# Shaping a minibinder to a DUF302 protein

Let's begin with a histidine, a polar ring that sits on a helix beside a patch of leucines and alanines. It belongs to our target, a DUF302 domain-containing protein from Burkholderiaceae, of which we may be seeing just one domain. Facing it is a three-helix minibinder of 93 residues.

The target: MTNVFFSAADCVTPTMTAQTDTAAAFPSSVVTLQSKYDFEATVSRLKAALAAHGVTLFADIDQSAAATKAGTSLRPTRLLLFGNPKAGTPVMEANPHAALELPLKAVVWEDSGSAVWVDYQDVTATLALDYKVDANQIAPLKLMPTLLSGALA

The starting binder: QAEDYEEEFAAIFERIMEALMSGDEEEMEEIAEQLEEFAEELEEAIEALRENEDGEEEREMLEVLYGQLEAFLEVIEEVLEEMRRAQERRRRQ

In silico complex, binder last:
């Protein structure tokens, strides 16, 4: 027996629509930066910073274009996969399961107000605690948030 | 001027990455000294640009580089400290 759904106006709990605290709304492993540049300039600046520092860009996935091809829509959203194979290979040799956490990734996305954001998943705590990767193998990964924020300055 | 500092920083970044990956304590100590000297150079350049009204954009770029340099130095110092503590633990056993 299926119940009839009421509109949002009939629900006693919809006062909690969305958290406005962007820094606290995500898991602690996600670093969120607001860009002062438009969407394409933000993507270009991130790629330029990666290239300038010898970081390999493995993939640039245009999720918005994929949505359009599928007959739907998504505001501008770009997934960048990047890393340094010399740093990542020892991690995956020590624990092959850690290959689920690498390469590193960042998402550039545009919100409904046209503000541009970058989410970076910081895997250093996860690698240490869940995959038991040694601190010296994780240390190079700690440079990434600073590199990314510098690109957006 | 800021472009010259950016090139120097990129070269140091590659050295930092290699030193961290290899665990080369002596190289990390040398890099830390170089970063401290670089920080002093940046502070002087930033101060000089504050006295020059035409230098605001360049000053902001140098301040970004200074912040990145300090963050990288902190990572190197954390690794060096952990290596020294590990050596002390082995000596006491």
């Amino acid at each position: 027996m299926t119940n009839v759904f009421f509109s949002a106006a009939d629900c006693v709990t919809p006062t909690m629509t969305a958290q406005t605290d962007t820094a606290a709304a995500f898991p602690s492993s996600v670093v969120t930066l607001q860009s002062k540049y438009d969407f394409e300039a933000t993507v270009s600046r991130l790629k330029a910073a990666l290239a300038a520092h010898g970081v390999t860009l493995f993939a640039d996935i245009d999720q918005s274009a994929a949505a359009t091809k599928a007959g739907t829509s998504l505001r501008p959203t770009r997934l960048l996969l990047f890393g340094n194979p010399k740093a990542g290979t020892p991690v995956m040799e020590a624990n092959p399961h850690a290959a689920l956490e690498l390469p590193l990734k960042a998402v550039v996305w545009e919100d409904s107000g046209s503000a541009v954001w970058v989410d970076y998943q910081d895997v250093t705590a996860t690698l240490a605690l869940d995959y038991k990767v040694d601190a010296n193998q994780i240390a190079p990964l700690k440079l990434m948030p600073t590199l990314l924020s510098g690109a957006l300055a | 001027q800021a472009e010259d500092y950016e090139e120097e920083f990129a070269a140091i970044f590659e050295r930092i990455m290699e030193a961290l990956m290899s665990g080369d304590e002596e190289e990390m100590e040398e890099i830390a000294e170089q970063l401290e000297e670089f920080a002093e150079e940046l502070e002087e350049a930033i101060e000089a640009l504050r006295e020059n009204e035409d230098g605001e954009e360049e000053r902001e770029m140098l301040e970004v580089l200074y912040g990145q340099l300090e963050a990288f130095l902190e990572v190197i110092e954390e690794v060096l400290e952990e290596m020294r503590r590990a050596q002390e633990r082995r000596r006491r056993q």

Every structure here is computed, and every change in binding is a prediction rather than a measurement.

That histidine is the target's H53, and the leucines are L143 and L147. The binder lays helices 1 and 3 against this surface. Replacements are always in the binder, and each design is built from, and compared with, the best design so far.

## M21W + F72V

M21, on helix 1, rests against the target's K86, A87 and P140. F72, on helix 3, covers target L143 and T146. Replacing both is expected to hurt badly, and no reliable complex emerges. Tryptophan may be too bulky and valine too small, but we have no contacts to check.

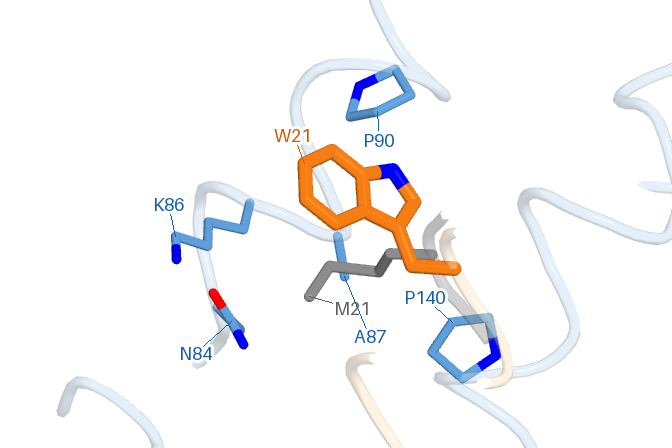
M21W near target K86, A87 and P140, with the old side chain gray, the new one orange and target residues blue. These views use one predicted model apiece and draw its polar contacts as dashes; the text counts only contacts that most of the models share.

## E14Q + A86E

Neither E14 on helix 1 nor the binder's A86 on helix 3 holds a steady contact with the target. This pair is expected to help. Q14 now hydrogen-bonds to the backbone of target H53, while E86 makes no lasting contact. An amide can donate a hydrogen bond where a carboxylate cannot, so Q14 is the likelier contributor. We carry both forward.

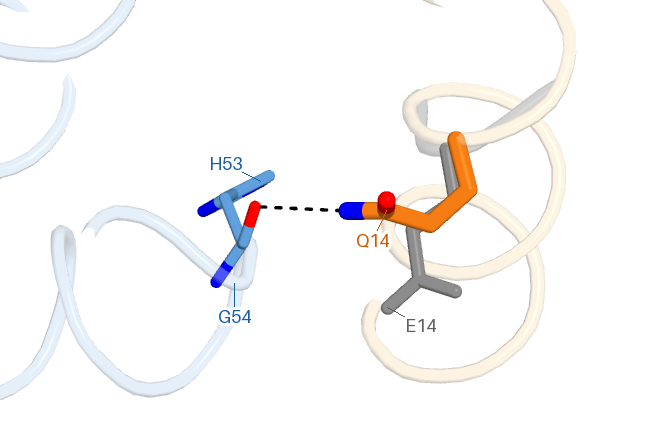
E14Q beside target H53 and G54.

## M21Y + F72L

We return to M21, against target K86, A87 and P140, and F72, over L143 and T146. The prediction is that these replacements hurt. Y21 lets go of P140, L72 lets go of L143, and Q14's hydrogen bond shifts to target A52. Thinner nonpolar packing probably accounts for the loss.

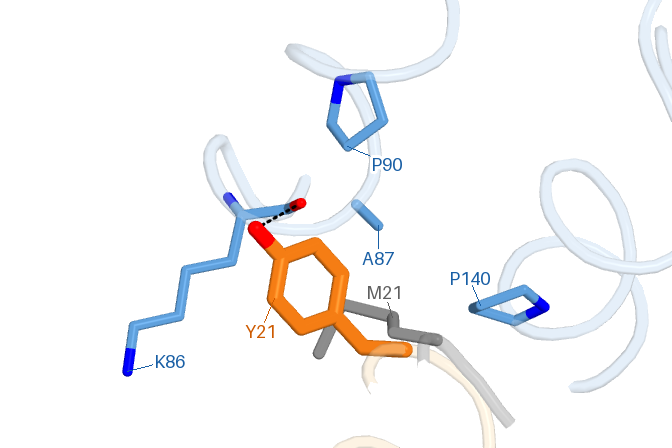
M21Y among target K86, A87, P90 and P140.

## F9Q + V79L

F9 on helix 1 leans on target H53, and V79 on helix 3 just grazes A139. This design is also expected to hurt binding. Q9 hardly reaches the histidine, and L79 only brushes A139, K142 and L143. The binder's Q68 loses its hold on target T146, so helix 3 may have shifted.

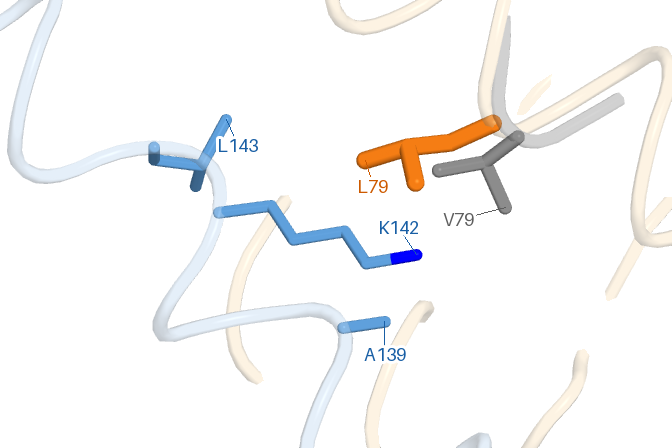
V79L near target A139, K142 and L143, with the old binder laid onto the new pose.

## F13L + F72W

F13 on helix 1 spans the target's H53, L143 and L147, while F72 covers L143 and T146. Together the replacements are expected to hurt a great deal, leaving no trustworthy pose. Shrinking one ring-bearing side chain while enlarging the other may spoil the fit, though we cannot apportion the blame.

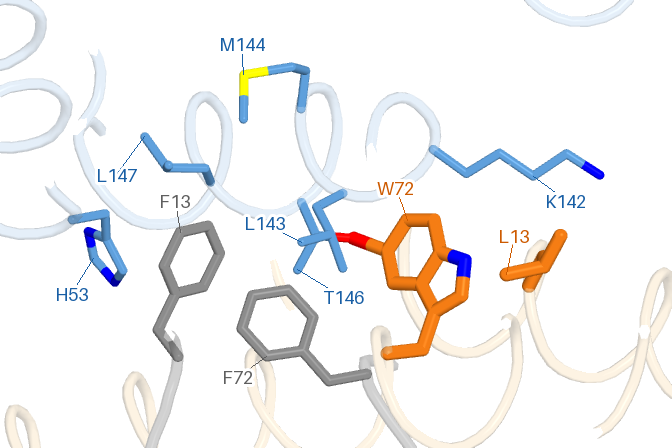
F72W and F13L with target H53, L143, T146 and L147.

## F13L + E78N + V79E

F13 lies across target H53 and both leucines. On helix 3, E78 forms a salt bridge with target K142, and V79 grazes A139. Again we expect the design to hurt severely, and the binder finds no dependable position. F13L is common to this design and the previous one, which makes it a suspect, although removing a salt bridge and adding a charge near alanine could matter too.

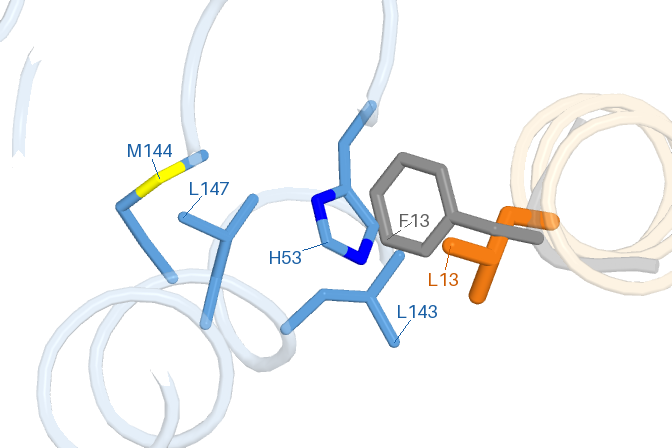
F13L facing target H53, L143, M144 and L147.

## Q14M + Q87R

Q14 bonds to the backbone of target H53, and the binder's Q87, on helix 3, has no steady partner. No real change in binding is expected. M14 packs against the histidine, and R87 stays unengaged. Packing can apparently stand in for the hydrogen bond. We keep Q14.

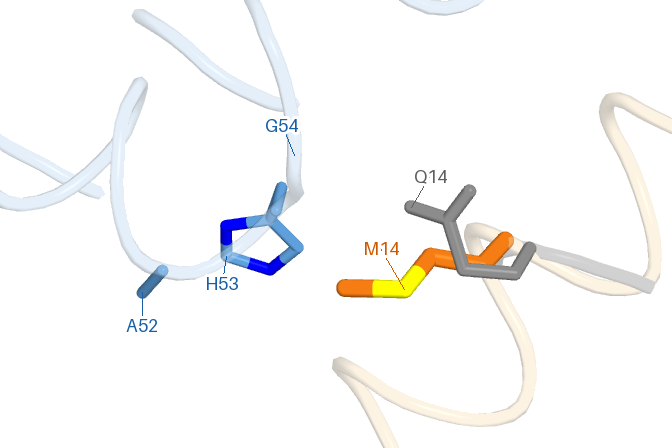
Q14M next to target A52, H53 and G54.

## F13M + F72L

Here are the two phenylalanines again, sharing target L143, with F13 also on H53 and L147 and F72 on T146. Replacing them is expected to hurt. M13 no longer reaches L147, L72 retains only T146, and Q14's hydrogen bond disappears. These side chains are still greasy, but they seem to cover the leucines less well than the rings do.

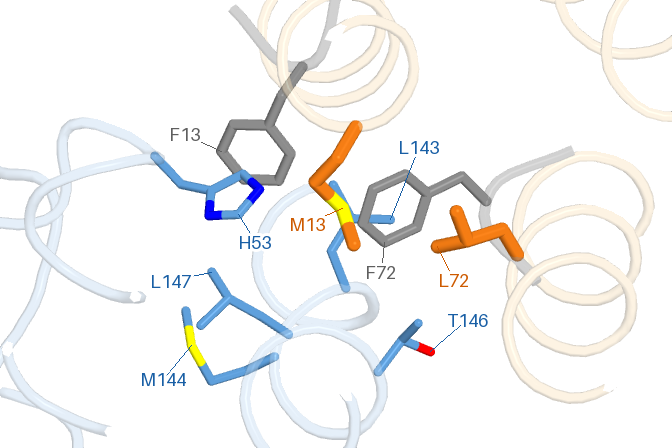
F13M and F72L with target H53, L143, T146 and L147.

## M17I + L20F + V64L

On helix 1, M17 touches target N84, P140 and L143, and L20 touches A139, P140 and L143. V64 on helix 3 meets G150 and A153. Predicted binding stays about level. I17 keeps only P140 and L64 only A153, while F20 preserves the leucine's partners. Q68 leaves target T146, but the binder's E82 gains a salt bridge to K142, so gains and losses may cancel. We keep none of these replacements.

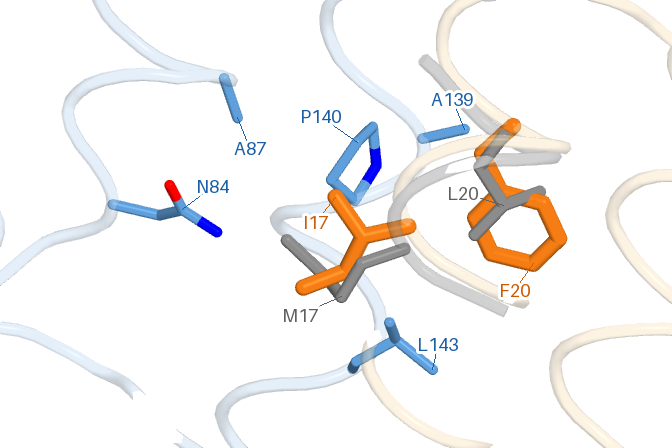
L20F and M17I near target N84, A139, P140 and L143.

## F13Y + E78F

F13 sits on target H53, L143 and L147, and E78 pairs with K142. This combination is expected to hurt. Y13 holds the same partners, but F78 scarcely meets the lysine. The missing salt bridge is the visible loss, and a hydroxyl near the leucines might add a cost of its own.

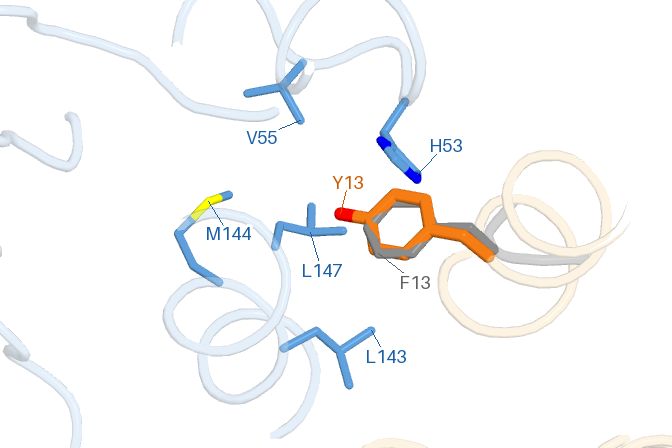
F13Y among target H53, V55, L143 and L147.

## I31V + V64E

I31, on helix 2, makes no regular contact with the target, while V64 lies against its G150 and A153. We expect these replacements to hurt. V31 stays clear, E64 keeps only A153, and Q68 slips from target T146 to G150. Glycine and alanine offer a charge little compensation, which may be the trouble, though trimming I31 could also loosen the binder itself.

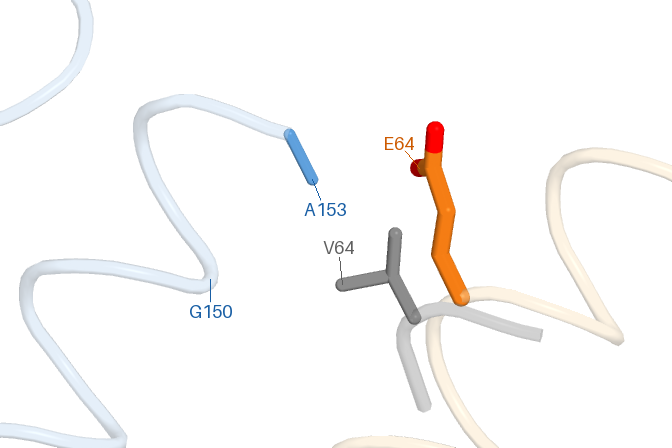
V64E beside target G150 and A153.

## E7R + V64E + V75Q

E7 on helix 1 has no steady partner. Along helix 3, V64 meets target G150 and A153, and V75 meets K142 and L143. The trio is expected to hurt greatly, and no credible pose remains. V64E has now appeared in two setbacks, but without a reliable structure we cannot say why this one is larger.

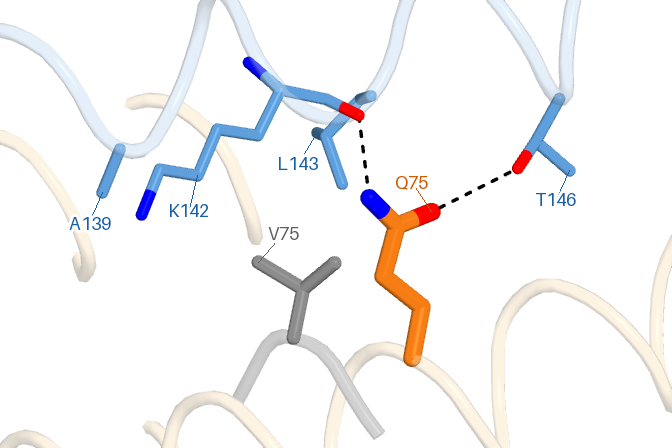
V75Q near target A139, K142, L143 and T146.

## M21I + G23Q

M21 contacts target K86, A87 and P140, whereas G23, in the loop after helix 1, has no lasting contact. These two are expected to help. I21 retains the methionine's partners and Q23 reaches target N136, although M17 comes off L143. A compact, branched side chain may suit position 21 better than the large rings did, and the loop adds some surface. Both replacements join the best design so far.

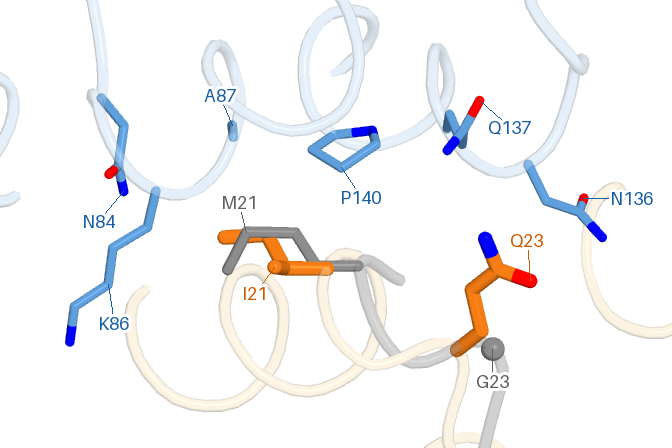
M21I and G23Q with target K86, A87, N136 and P140.

## F13I + L20I

F13 bridges target H53 and the leucines, and L20 rests on A139, P140 and L143. Putting isoleucine at both is expected to hurt. I20 keeps its partners, but I13 holds only H53, and the binder's F9, I16 and M17 lose contacts too. The shorter side chain at 13 probably leaves helix 1 less well seated.

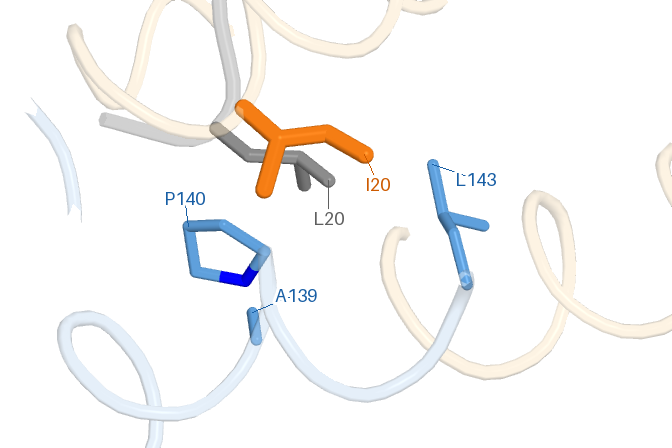
L20I against target A139, P140 and L143.

## E57G + G67R + R89N

All three positions are on helix 3, and none engages the target steadily. The design is expected neither to help nor to hurt. The new side chains form no lasting contacts either, which is presumably why, and we leave them behind.

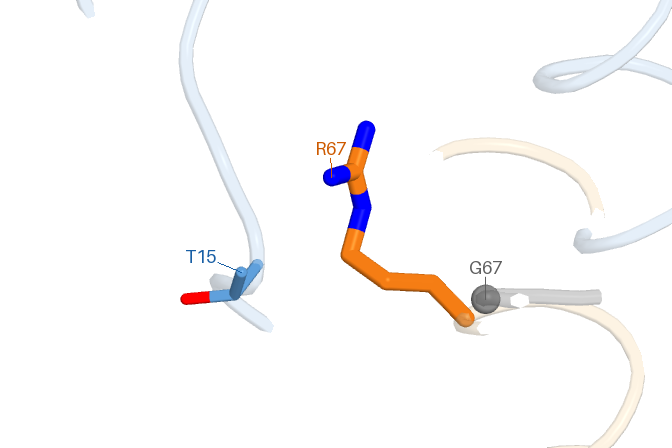
G67R with target T15.

## A10Y + Q68W + V75D

A10 on helix 1 just skims target A52 and H53. On helix 3, Q68 lies against T146 and bonds to its backbone, and V75 touches K142 and L143. This set is expected to help.

Y10 now packs against A52 and H53. W68 stretches across target A49, H53, T146, L147, G150 and A151 and still bonds to the backbone of T146. D75 stays on L143 and adds a hydrogen bond to T146. Small target residues plausibly leave room for broad rings, and threonine gives the aspartate a polar partner. Some binder packing is lost, including F9 on H53, and we cannot divide the credit. All three go forward.

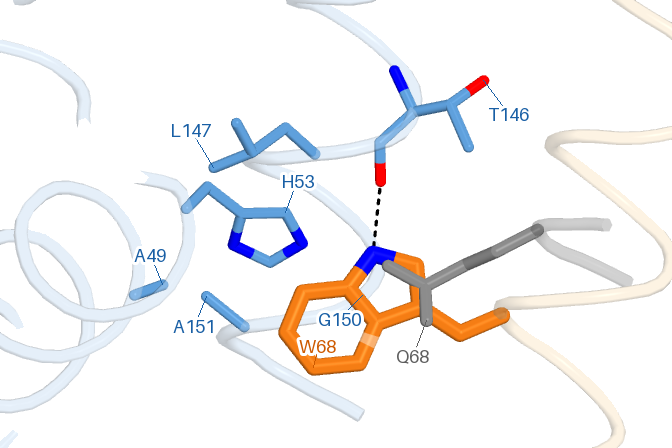
Q68W across target A49, H53, T146, L147, G150 and A151.

## E51G + E82V

E51 on helix 2 has no steady partner, while E82 on helix 3 forms a salt bridge with target K142. We expect binding to be essentially unchanged. G51 remains out of contact, V82 only brushes target A135 and N136, and F13 comes off L147. This particular salt bridge seems dispensable, but with nothing gained we keep the glutamates.

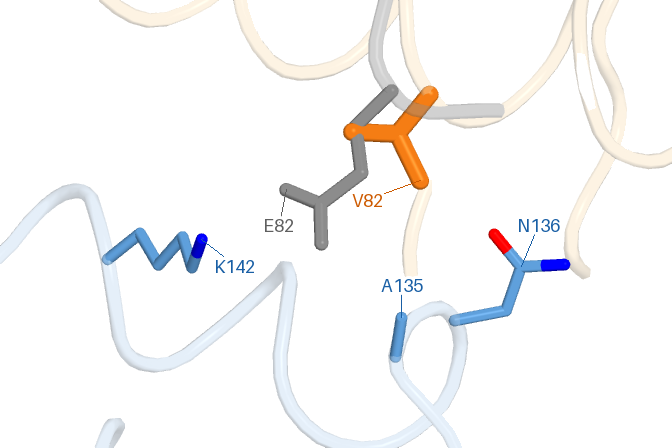
E82V near target A135, N136 and K142.

## Y10A + V79M

Y10 packs against target A52 and H53, and V79 against A139. These replacements are expected to hurt considerably. A10 barely reaches A52, and M79 turns to K142 and L143. F13 loses L147, and W68 no longer packs on T146. Removing the tyrosine likely matters, but a longer side chain at 79 may also disturb the fit.

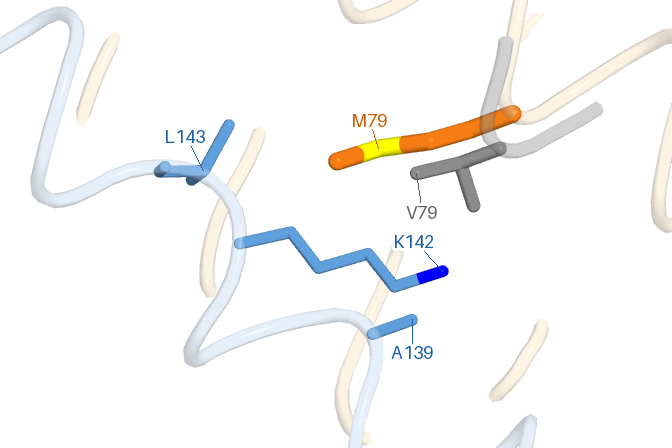
V79M beside target A139, K142 and L143.

## The resulting binder

The best design overall carries E14Q + A86E, M21I + G23Q and A10Y + Q68W + V75D. It is expected to bind far better than the starting design, and its modelled interface is a confident one.

Its sequence: QAEDYEEEFYAIFQRIMEALISQDEEEMEEIAEQLEEFAEELEEAIEALRENEDGEEEREMLEVLYGWLEAFLEDIEEVLEEMRREQERRRRQ

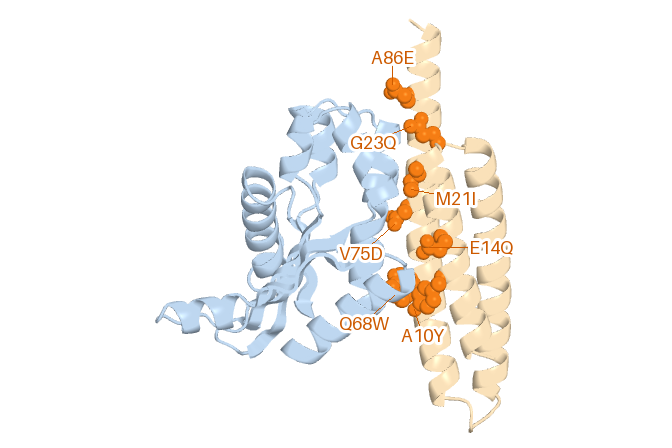
The final complex, target pale blue and binder pale orange, with side chains that differ from the start as orange spheres.

## What this target wants

The predictions favor aromatic rings around the target's H53 and its neighboring nonpolar patch: binder Y10 on A52 and H53, F13 across H53, L143 and L147, W68 over the small residues nearby, and F72 on T146 and L147. Around target P140, they favor nonpolar side chains at binder positions 17, 20 and 21, with a compact V79 on A139.

Polar contacts complete the favored interface, with binder Q14 at the backbone of H53, D75 at T146 and Q23 at N136. Methionine appears to serve equally well at 14. The binder's E82 and R90 pair with target K142 and D134, though E82 looks optional and binder E86 sits close to the like charge of D134.

Since replacements always come in groups, the cautions are inferences. The predictions argue against replacing F13, F72 or E78, returning position 10 to alanine, putting a large ring at 21 or a glutamate at 64, and lengthening the side chain at 79.